Mutating a minibinder against a NUDIX hydrolase

The target is a NUDIX hydrolase from Lactiplantibacillus pentosus.

Target sequence: MVEIIAHVLIPTNRGFLILQRTRKEYGNKNVYPGYWDIPGGLAINNEIPRETAIRECMEETGLKVKISRIIWEDSVLDKDKNHVFTRLVYLAHEISADQKIYLNREEHSEFVFVNSRQILSKRKVIPYLEKVLLQFL

Starting binder: MVRYTPEQVARIDQMLVEAGVDPLAAAAVIVDLYEALGQDDAAQSTLDRHRAEARRRSGRRSRRRR

A model of the two together, with the target as the first chain:
């Protein structure tokens, strides 16, 4: 089985938006609990990955974004589940300035903006995202 | 640029629900309207309601298994 995970990396005047994953997600133990991530999630039926990334961004943050381009692909085989996960990261921009962030606190506990490697280094970031962010910082 | 009262925003939200608009698409409209009114708490609680509905319709467990 192949599953698609689509994300948006959102540059803002304050830096790149990152979100802290909760310890529990809808009552269940989270993967990478407490790690910093970017908006995104699994594609659902009849959804192309750009739509997934926009939908998950709206769901997780309340932000409306416009996809610019794909900037990262990272696929892994989960041998225990016999699944391939394909991760796609899109560069995206807010459709209007000064949108407020309304976190879905079932999924994320905090958000920050990172504009330097020093600020990034203070946080536990999921390994794929560390690689992505170091290309821009 | 159209500015509504809080009562009008709540009515627009209800109309979108009754029309069968996708919950997150409806929420995108309603959050903008509450932001224009400076009502961040109403935007948050409305979005949370639509988040719950979107999750019920999808039947998904976790969207971020990765």
């Amino acid at each position: 089985m192949v599953e698609i995970i689509a994300h948006v990396l959102i540059p803002t005047n304050r830096g790149f938006l990152i979100l802290q994953r909760t310890r529990k997600e809808y009552g269940n133990k989270n993967v990478y609990p407490g790690y910093w991530d970017i908006p995104g999630g699994l594609a659902i039926n009849n959804e192309i990955p750009r739509e997934t990334a926009i939908r998950e961004c709206m769901e997780e943050t309340g932000l409306k974004v416009k996809i610019s381009r794909i900037i990262w692909e990272d696929s892994v085989l989960d041998k225990d589940k016999n699944h391939v996960f394909t991760r796609l990261v899109y560069l995206a921009h807010e459709i209007s300035a000064d949108q407020k962030i309304y976190l879905n606190r079932e999924e994320h506990s905090e958000f920050v903006f990172v504009n330097s490697r020093q600020i990034l280094s203070k946080r536990k970031v999921i390994p794929y995202l560390e690689k992505v962010l170091l290309q821009f910082l | 640029m159209v500015r509504y009262t809080p009562e009008q925003v709540a009515r627009i939200d209800q109309m979108l629900v009754e029309a069968g608009v996708d919950p997150l698409a409806a929420a995108a409209v309603i959050v903008d309207l509450y932001e224009a009114l400076g009502q961040d708490d109403a935007a948050q609680s409305t979005l949370d309601r639509h988040r719950a509905e979107a999750r019920r319709r999808s039947g998904r467990r976790s969207r971020r298994r990765r």

All structures and binding changes here are computed predictions rather than measurements.

1. Q: Would you expect L24V to loosen the binder's predicted hold? A: Yes, it loosens sharply in the model. In the template, meaning the best design so far, L24 on helix 2 rests against target R55 and E59. The mutant has no reliable pose, perhaps because valine is too short to reach them.

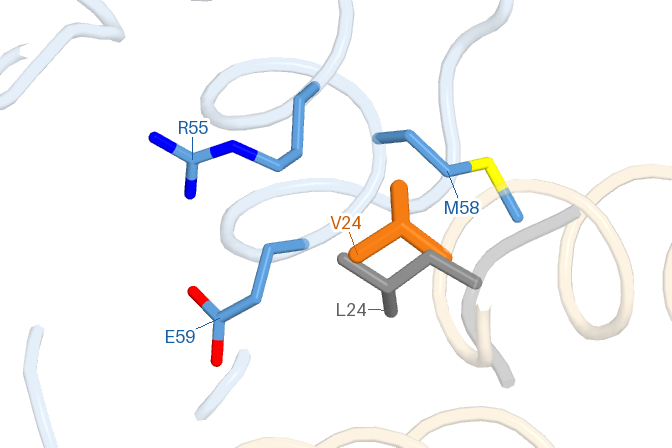
L24V overlaid on the template's pose, with the old side chain gray, the new one orange, and target R55, M58 and E59 blue. Each close-up shows one of several predicted models, with close polar atoms joined by dashes; the discussion ignores those that don't recur across predictions.

2. Q: Is E35H predicted to make the binder stick better? A: Yes, predicted binding improves. On helix 2, histidine keeps glutamate's hydrogen bond to target Y102, but leans on K100 instead of Y102 and bonds to the backbone of D98 instead of K100. Elsewhere, binder D40 settles against Y102, while binder R63 loses two salt bridges and a like-charge neighbor, so the gain may not be purely local. This mutant becomes the template.

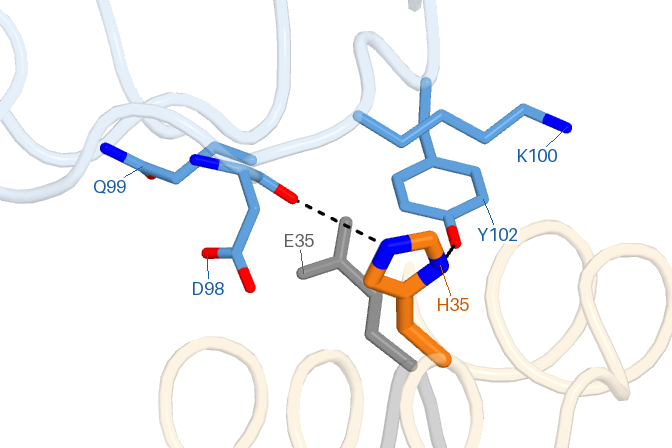
E35H beside target D98, K100 and Y102.

3. Q: What does Q44R do to computed binding strength? A: It decreases greatly. Binder Q44, on helix 3, lies against target Y102 and hydrogen-bonds to the backbone of L103. With arginine, no convincing complex forms, suggesting that a longer, charged side chain fits poorly here.

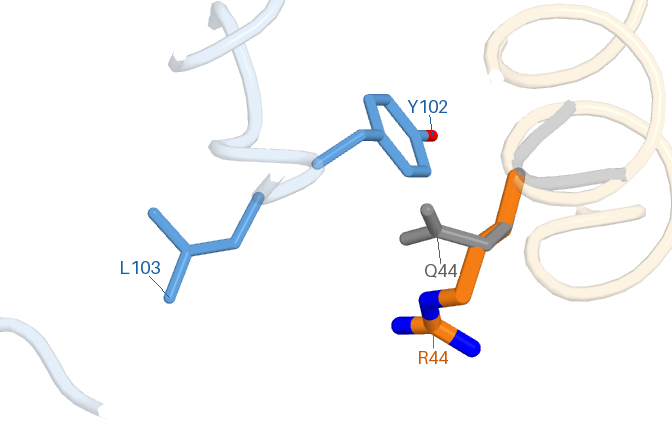
Q44R overlaid on the template's pose, near target Y102 and L103.

4. Q: Does A28Y+D40W+R55L enhance predicted binding? A: No, it greatly reduces it. Binder Y28 retains alanine's contacts with target M58 and K64, and binder L55 still meets target Y26. Binder W40 stays against target K100 but gives up aspartate's salt bridge to it and the contacts with Y102. The pose also shifts, and no single mutation can be blamed.

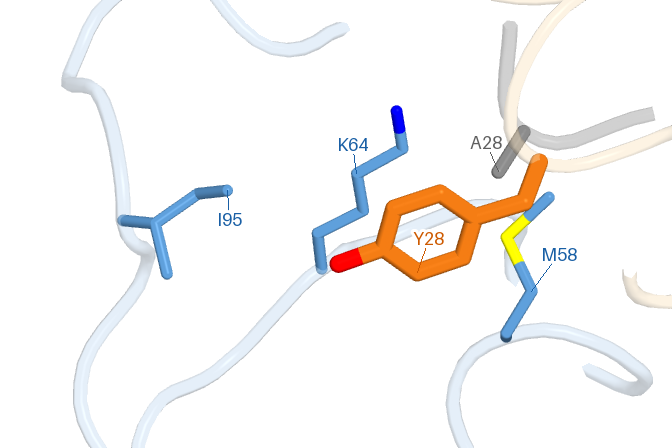
A28Y beside target M58, K64 and I95.

5. Q: True or false: L24W strengthens predicted binding. A: False; it is essentially unchanged. Leucine in this template rests only on target E59, whereas tryptophan also reaches target R55. As the pose shifts, binder L47 gains contact with target Y102, and binder A28 loses its backbone hydrogen bond to target K64. These changes may cancel out, and the template keeps leucine.

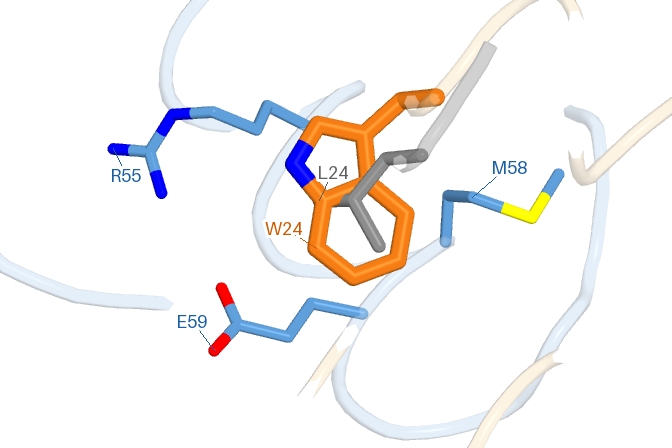
L24W beside target R55, M58 and E59.

6. Q: How does predicted affinity change with L24F+A27S+Q44I? A: It falls steeply. In the template, L24 contacts target E59, A27 grazes target M58, and Q44 engages target Y102 and L103. The mutant cannot be placed with confidence. Isoleucine cannot make glutamine's side-chain hydrogen bond, but any of the three mutations could be responsible.

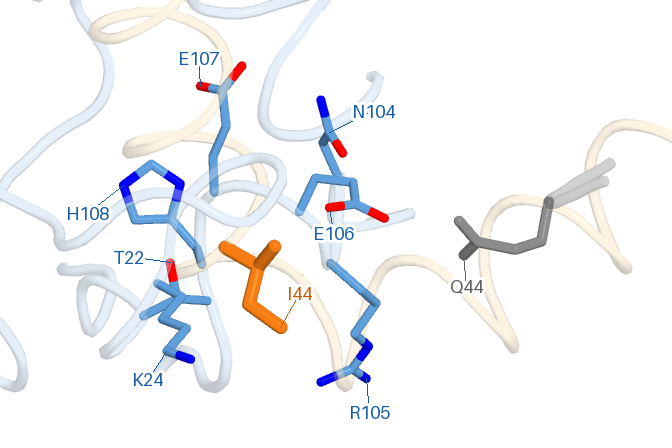
Q44I overlaid on the template's pose, with target residues including T22, K24 and N104.

7. Q: Would you expect R55W to loosen the modelled hold? A: Yes, it loosens greatly. The binder's R55, on helix 3, lies against target Y26. Tryptophan might seem a natural partner for that aromatic ring, yet the prediction finds no dependable pose.

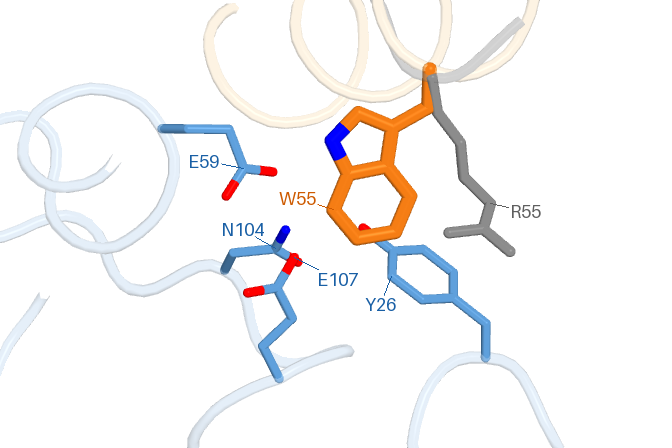
Binder R55W overlaid on the template's pose, near target Y26, E59, N104 and E107.

8. Q: Does R55M make the binder stick better in the model? A: No, predicted binding is far worse. Flexible methionine replaces the arginine against target Y26, and again the pose is uncertain. Since both tryptophan and methionine fare badly, arginine's charge or hydrogen-bonding tip may matter, though the template shows only packing here.

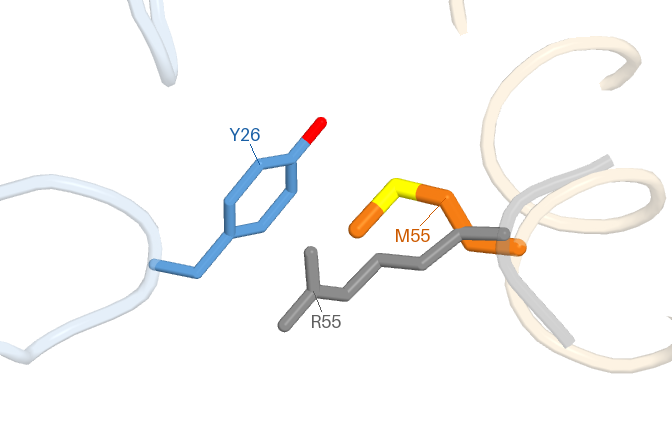
Binder R55M overlaid on the template's pose, beside target Y26.

9. Q: What is the impact of L47F on computed binding strength? A: It decreases. Binder L47, on helix 3, only brushes target M58, G62 and Y102, while phenylalanine presses against all of them and E59. However, the pose shifts, binder D40 stops packing against Y102, and charge pairings change in the binder's tail. The ring may be wedging the partners out of alignment.

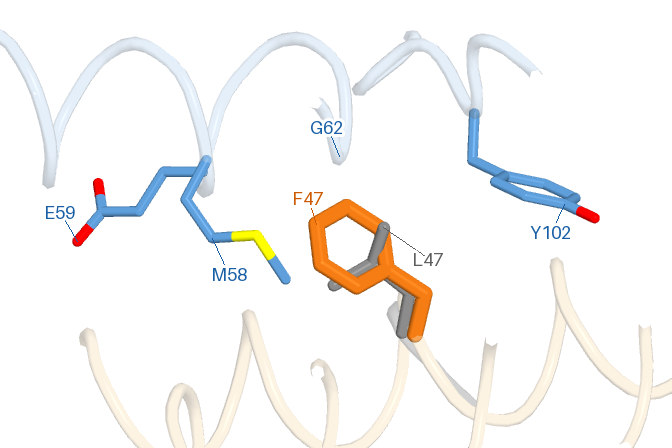
L47F among target M58, E59, G62 and Y102.

10. Q: Does H35D enhance predicted binding? A: Yes, it does. Aspartate drops histidine's contacts with target D98 and K100, keeps the hydrogen bond to Y102, and nestles against that tyrosine, while binder D40 loses its packing there. The original glutamate also touched Y102, so aspartate's shorter reach may suit the spacing better. D35 joins the template.

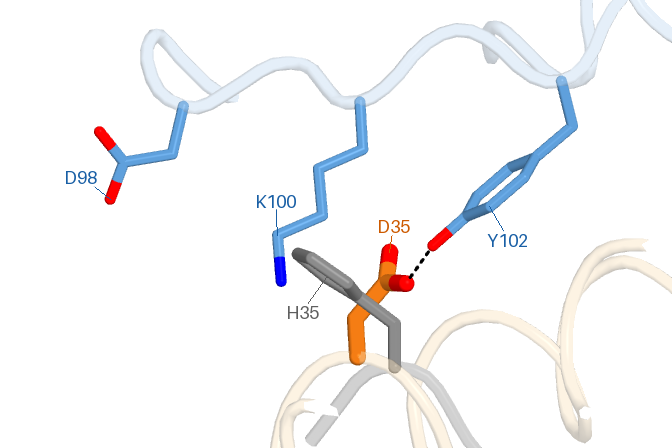
H35D beside target D98, K100 and Y102.

11. Q: True or false: R63K strengthens predicted binding. A: False; it stays about the same. In the binder's tail loop, R63 skims target E25 and L42, whereas lysine forms salt bridges with target E56, E59, E60 and E107. These contacts don't explain the flat result, though stripping water from charges can offset the benefit of pairing them. The template keeps arginine.

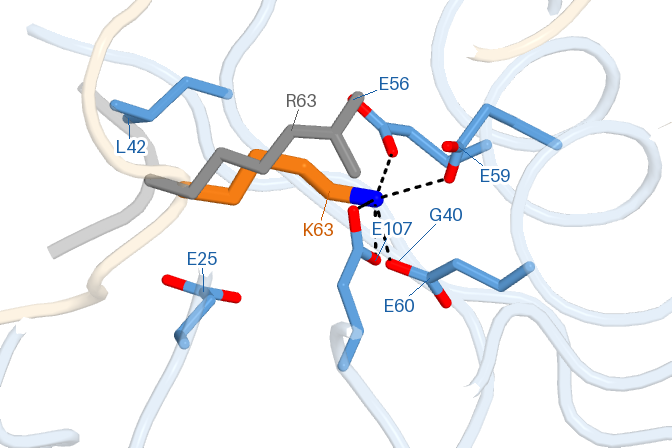
R63K among target E56, E59, E60 and E107.

12. Q: What happens to predicted affinity with A43M+R51H+R63H? A: It drops sharply. Template A43 sits against target Y102, and template R63 makes only glancing contact. Template R51 hydrogen-bonds to the target backbone at E59, Y102 and L103, a network histidine is probably too short to span. The mutant has no trustworthy pose, but the three effects cannot be separated.

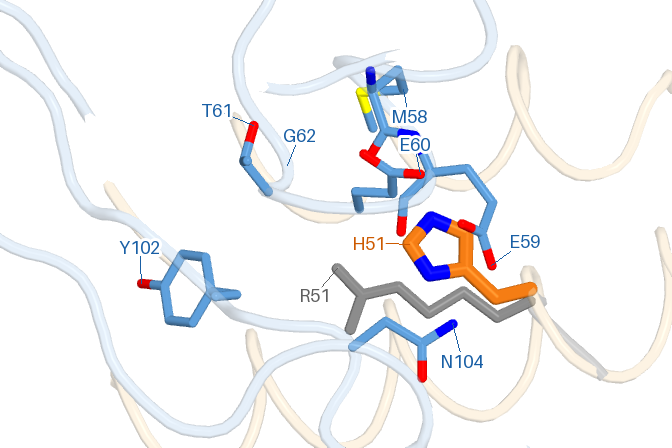
R51H overlaid on the template's pose, near target E59, Y102 and N104.

13. Q: Would you expect L47A to loosen the predicted hold? A: Yes, severely. Although binder L47 only lightly touches target M58, G62 and Y102, trimming it leaves no reliable pose. Together with the phenylalanine result, this suggests that leucine fills a space best suited to a medium-sized side chain.

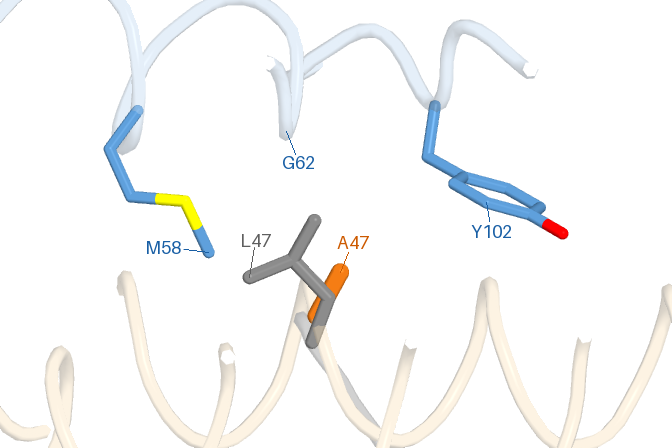
L47A overlaid on the template's pose, near target M58, G62 and Y102.

14. Q: With D35 in the template, is Q44R predicted to make the binder stick better? A: No, predicted binding is again far worse. Glutamine still contacts target Y102 and the L103 backbone, and arginine again leaves the complex uncertain. Changing binder position 35 has not made this swap tolerable.

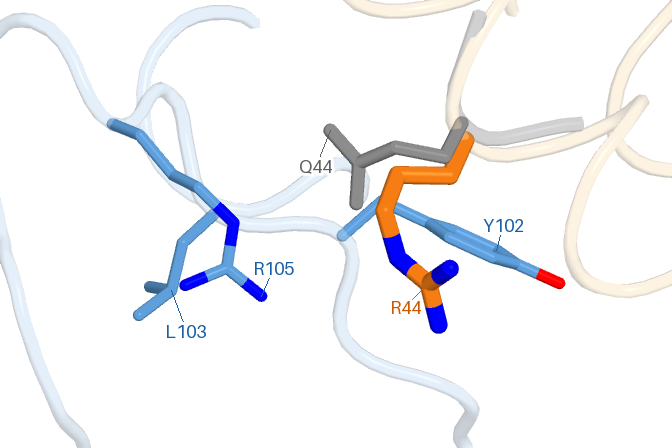
Q44R overlaid on the template's pose, near target Y102, L103 and R105.

15. Q: How does L24Y affect computed binding strength? A: It decreases greatly. Tyrosine adds target R55 to leucine's contact with E59, but the pose moves and binder R51 no longer packs against E59. Size alone cannot be the reason, since the larger tryptophan is tolerated on an earlier template. The disturbance to R51 may contribute.

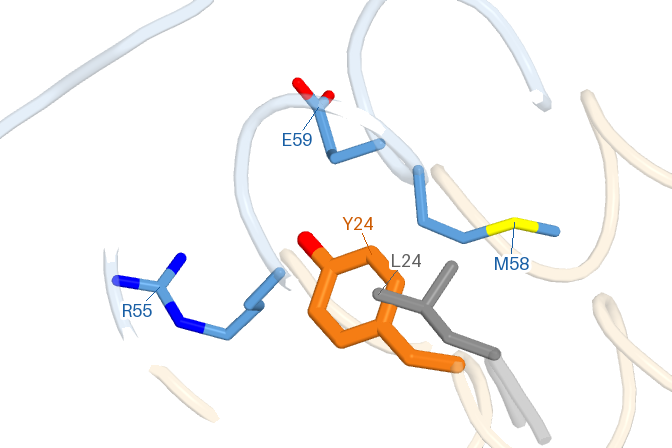
L24Y beside target R55, M58 and E59.

16. Q: Does D40H+R65M+R66Y enhance predicted binding? A: Yes, it improves. On helix 3, binder H40 loses aspartate's salt bridge to target K100 but stays against it, adding packing and a hydrogen bond with Y102. In the tail, where both arginines only skim the target, M65 finds no lasting partner and Y66 rests on target F85. Binder L24 also regains target R55, and binder R63 bonds to the target's G40 backbone while nearing the like-charged R21. No one mutation can take the credit, and all three enter the template.

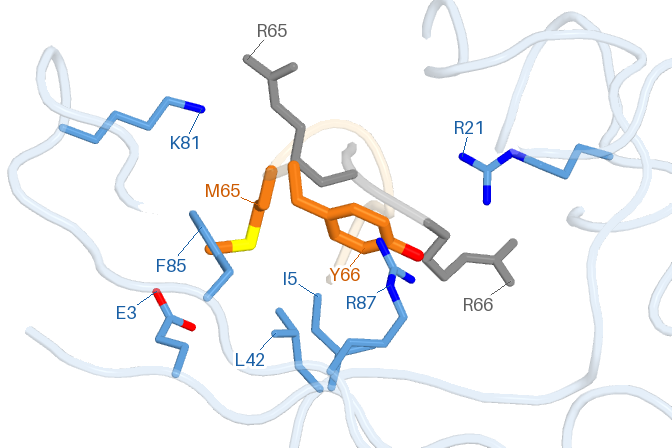
R66Y and R65M, with the old binder overlaid on the new pose, near target I5, K81, F85 and R87.

17. Q: True or false: Q44D strengthens predicted binding. A: False; it becomes much weaker. Aspartate still touches target Y102, but glutamine's hydrogen bond to the L103 backbone disappears and the pose shifts. With arginine also faring badly, this position seems to need glutamine's length and neutral amide.

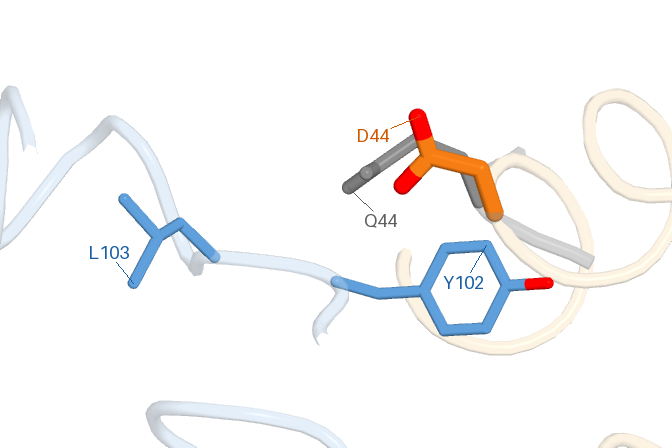
Q44D beside target Y102 and L103.

The best design overall is mutant 16, which carries E35D+D40H+R65M+R66Y relative to the start. It is predicted to bind far better than the starting binder, with a confidently modelled interface.

Final sequence: MVRYTPEQVARIDQMLVEAGVDPLAAAAVIVDLYDALGQHDAAQSTLDRHRAEARRRSGRRSRRMY

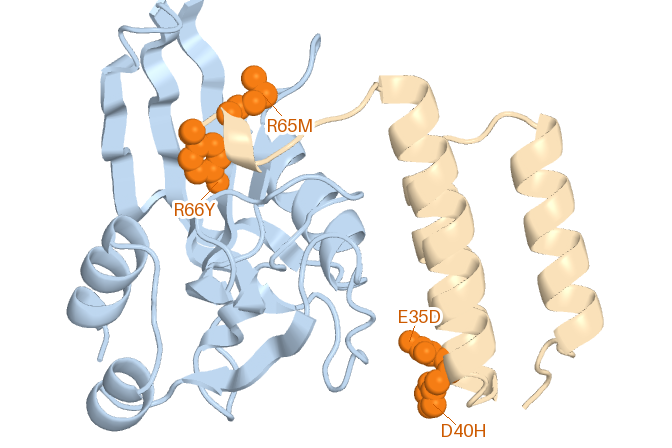
The final complex, with the target pale blue, the binder pale orange, and side chains that differ from the start as orange spheres.

What does this target want from a binder? The predictions favor surrounding target Y102 with binder V31, D35, H40, A43 and Q44, combining nonpolar packing with hydrogen bonds. Short, polar aspartate does best of the residues tried at 35, and glutamine does best at 44. Histidine at 40 is favored in company with M65 and Y66 in the tail.

Around that center, the favored design keeps the long R51 to reach the target backbone, R55 against target Y26, a small A28 against target M58 and K64, and an acidic D32 paired with K64, although of these only R55 is tested alone. Leucine suits binder positions 24 and 47, with tryptophan also tolerated at 24.

The predictions argue against shrinking either leucine, putting tyrosine at 24 or phenylalanine at 47, placing a charge at 44, or making binder position 55 hydrophobic. They also caution against chasing extra contacts, since added salt bridges in the tail can bring no gain, and a bulkier side chain can touch more of the target while lowering predicted affinity.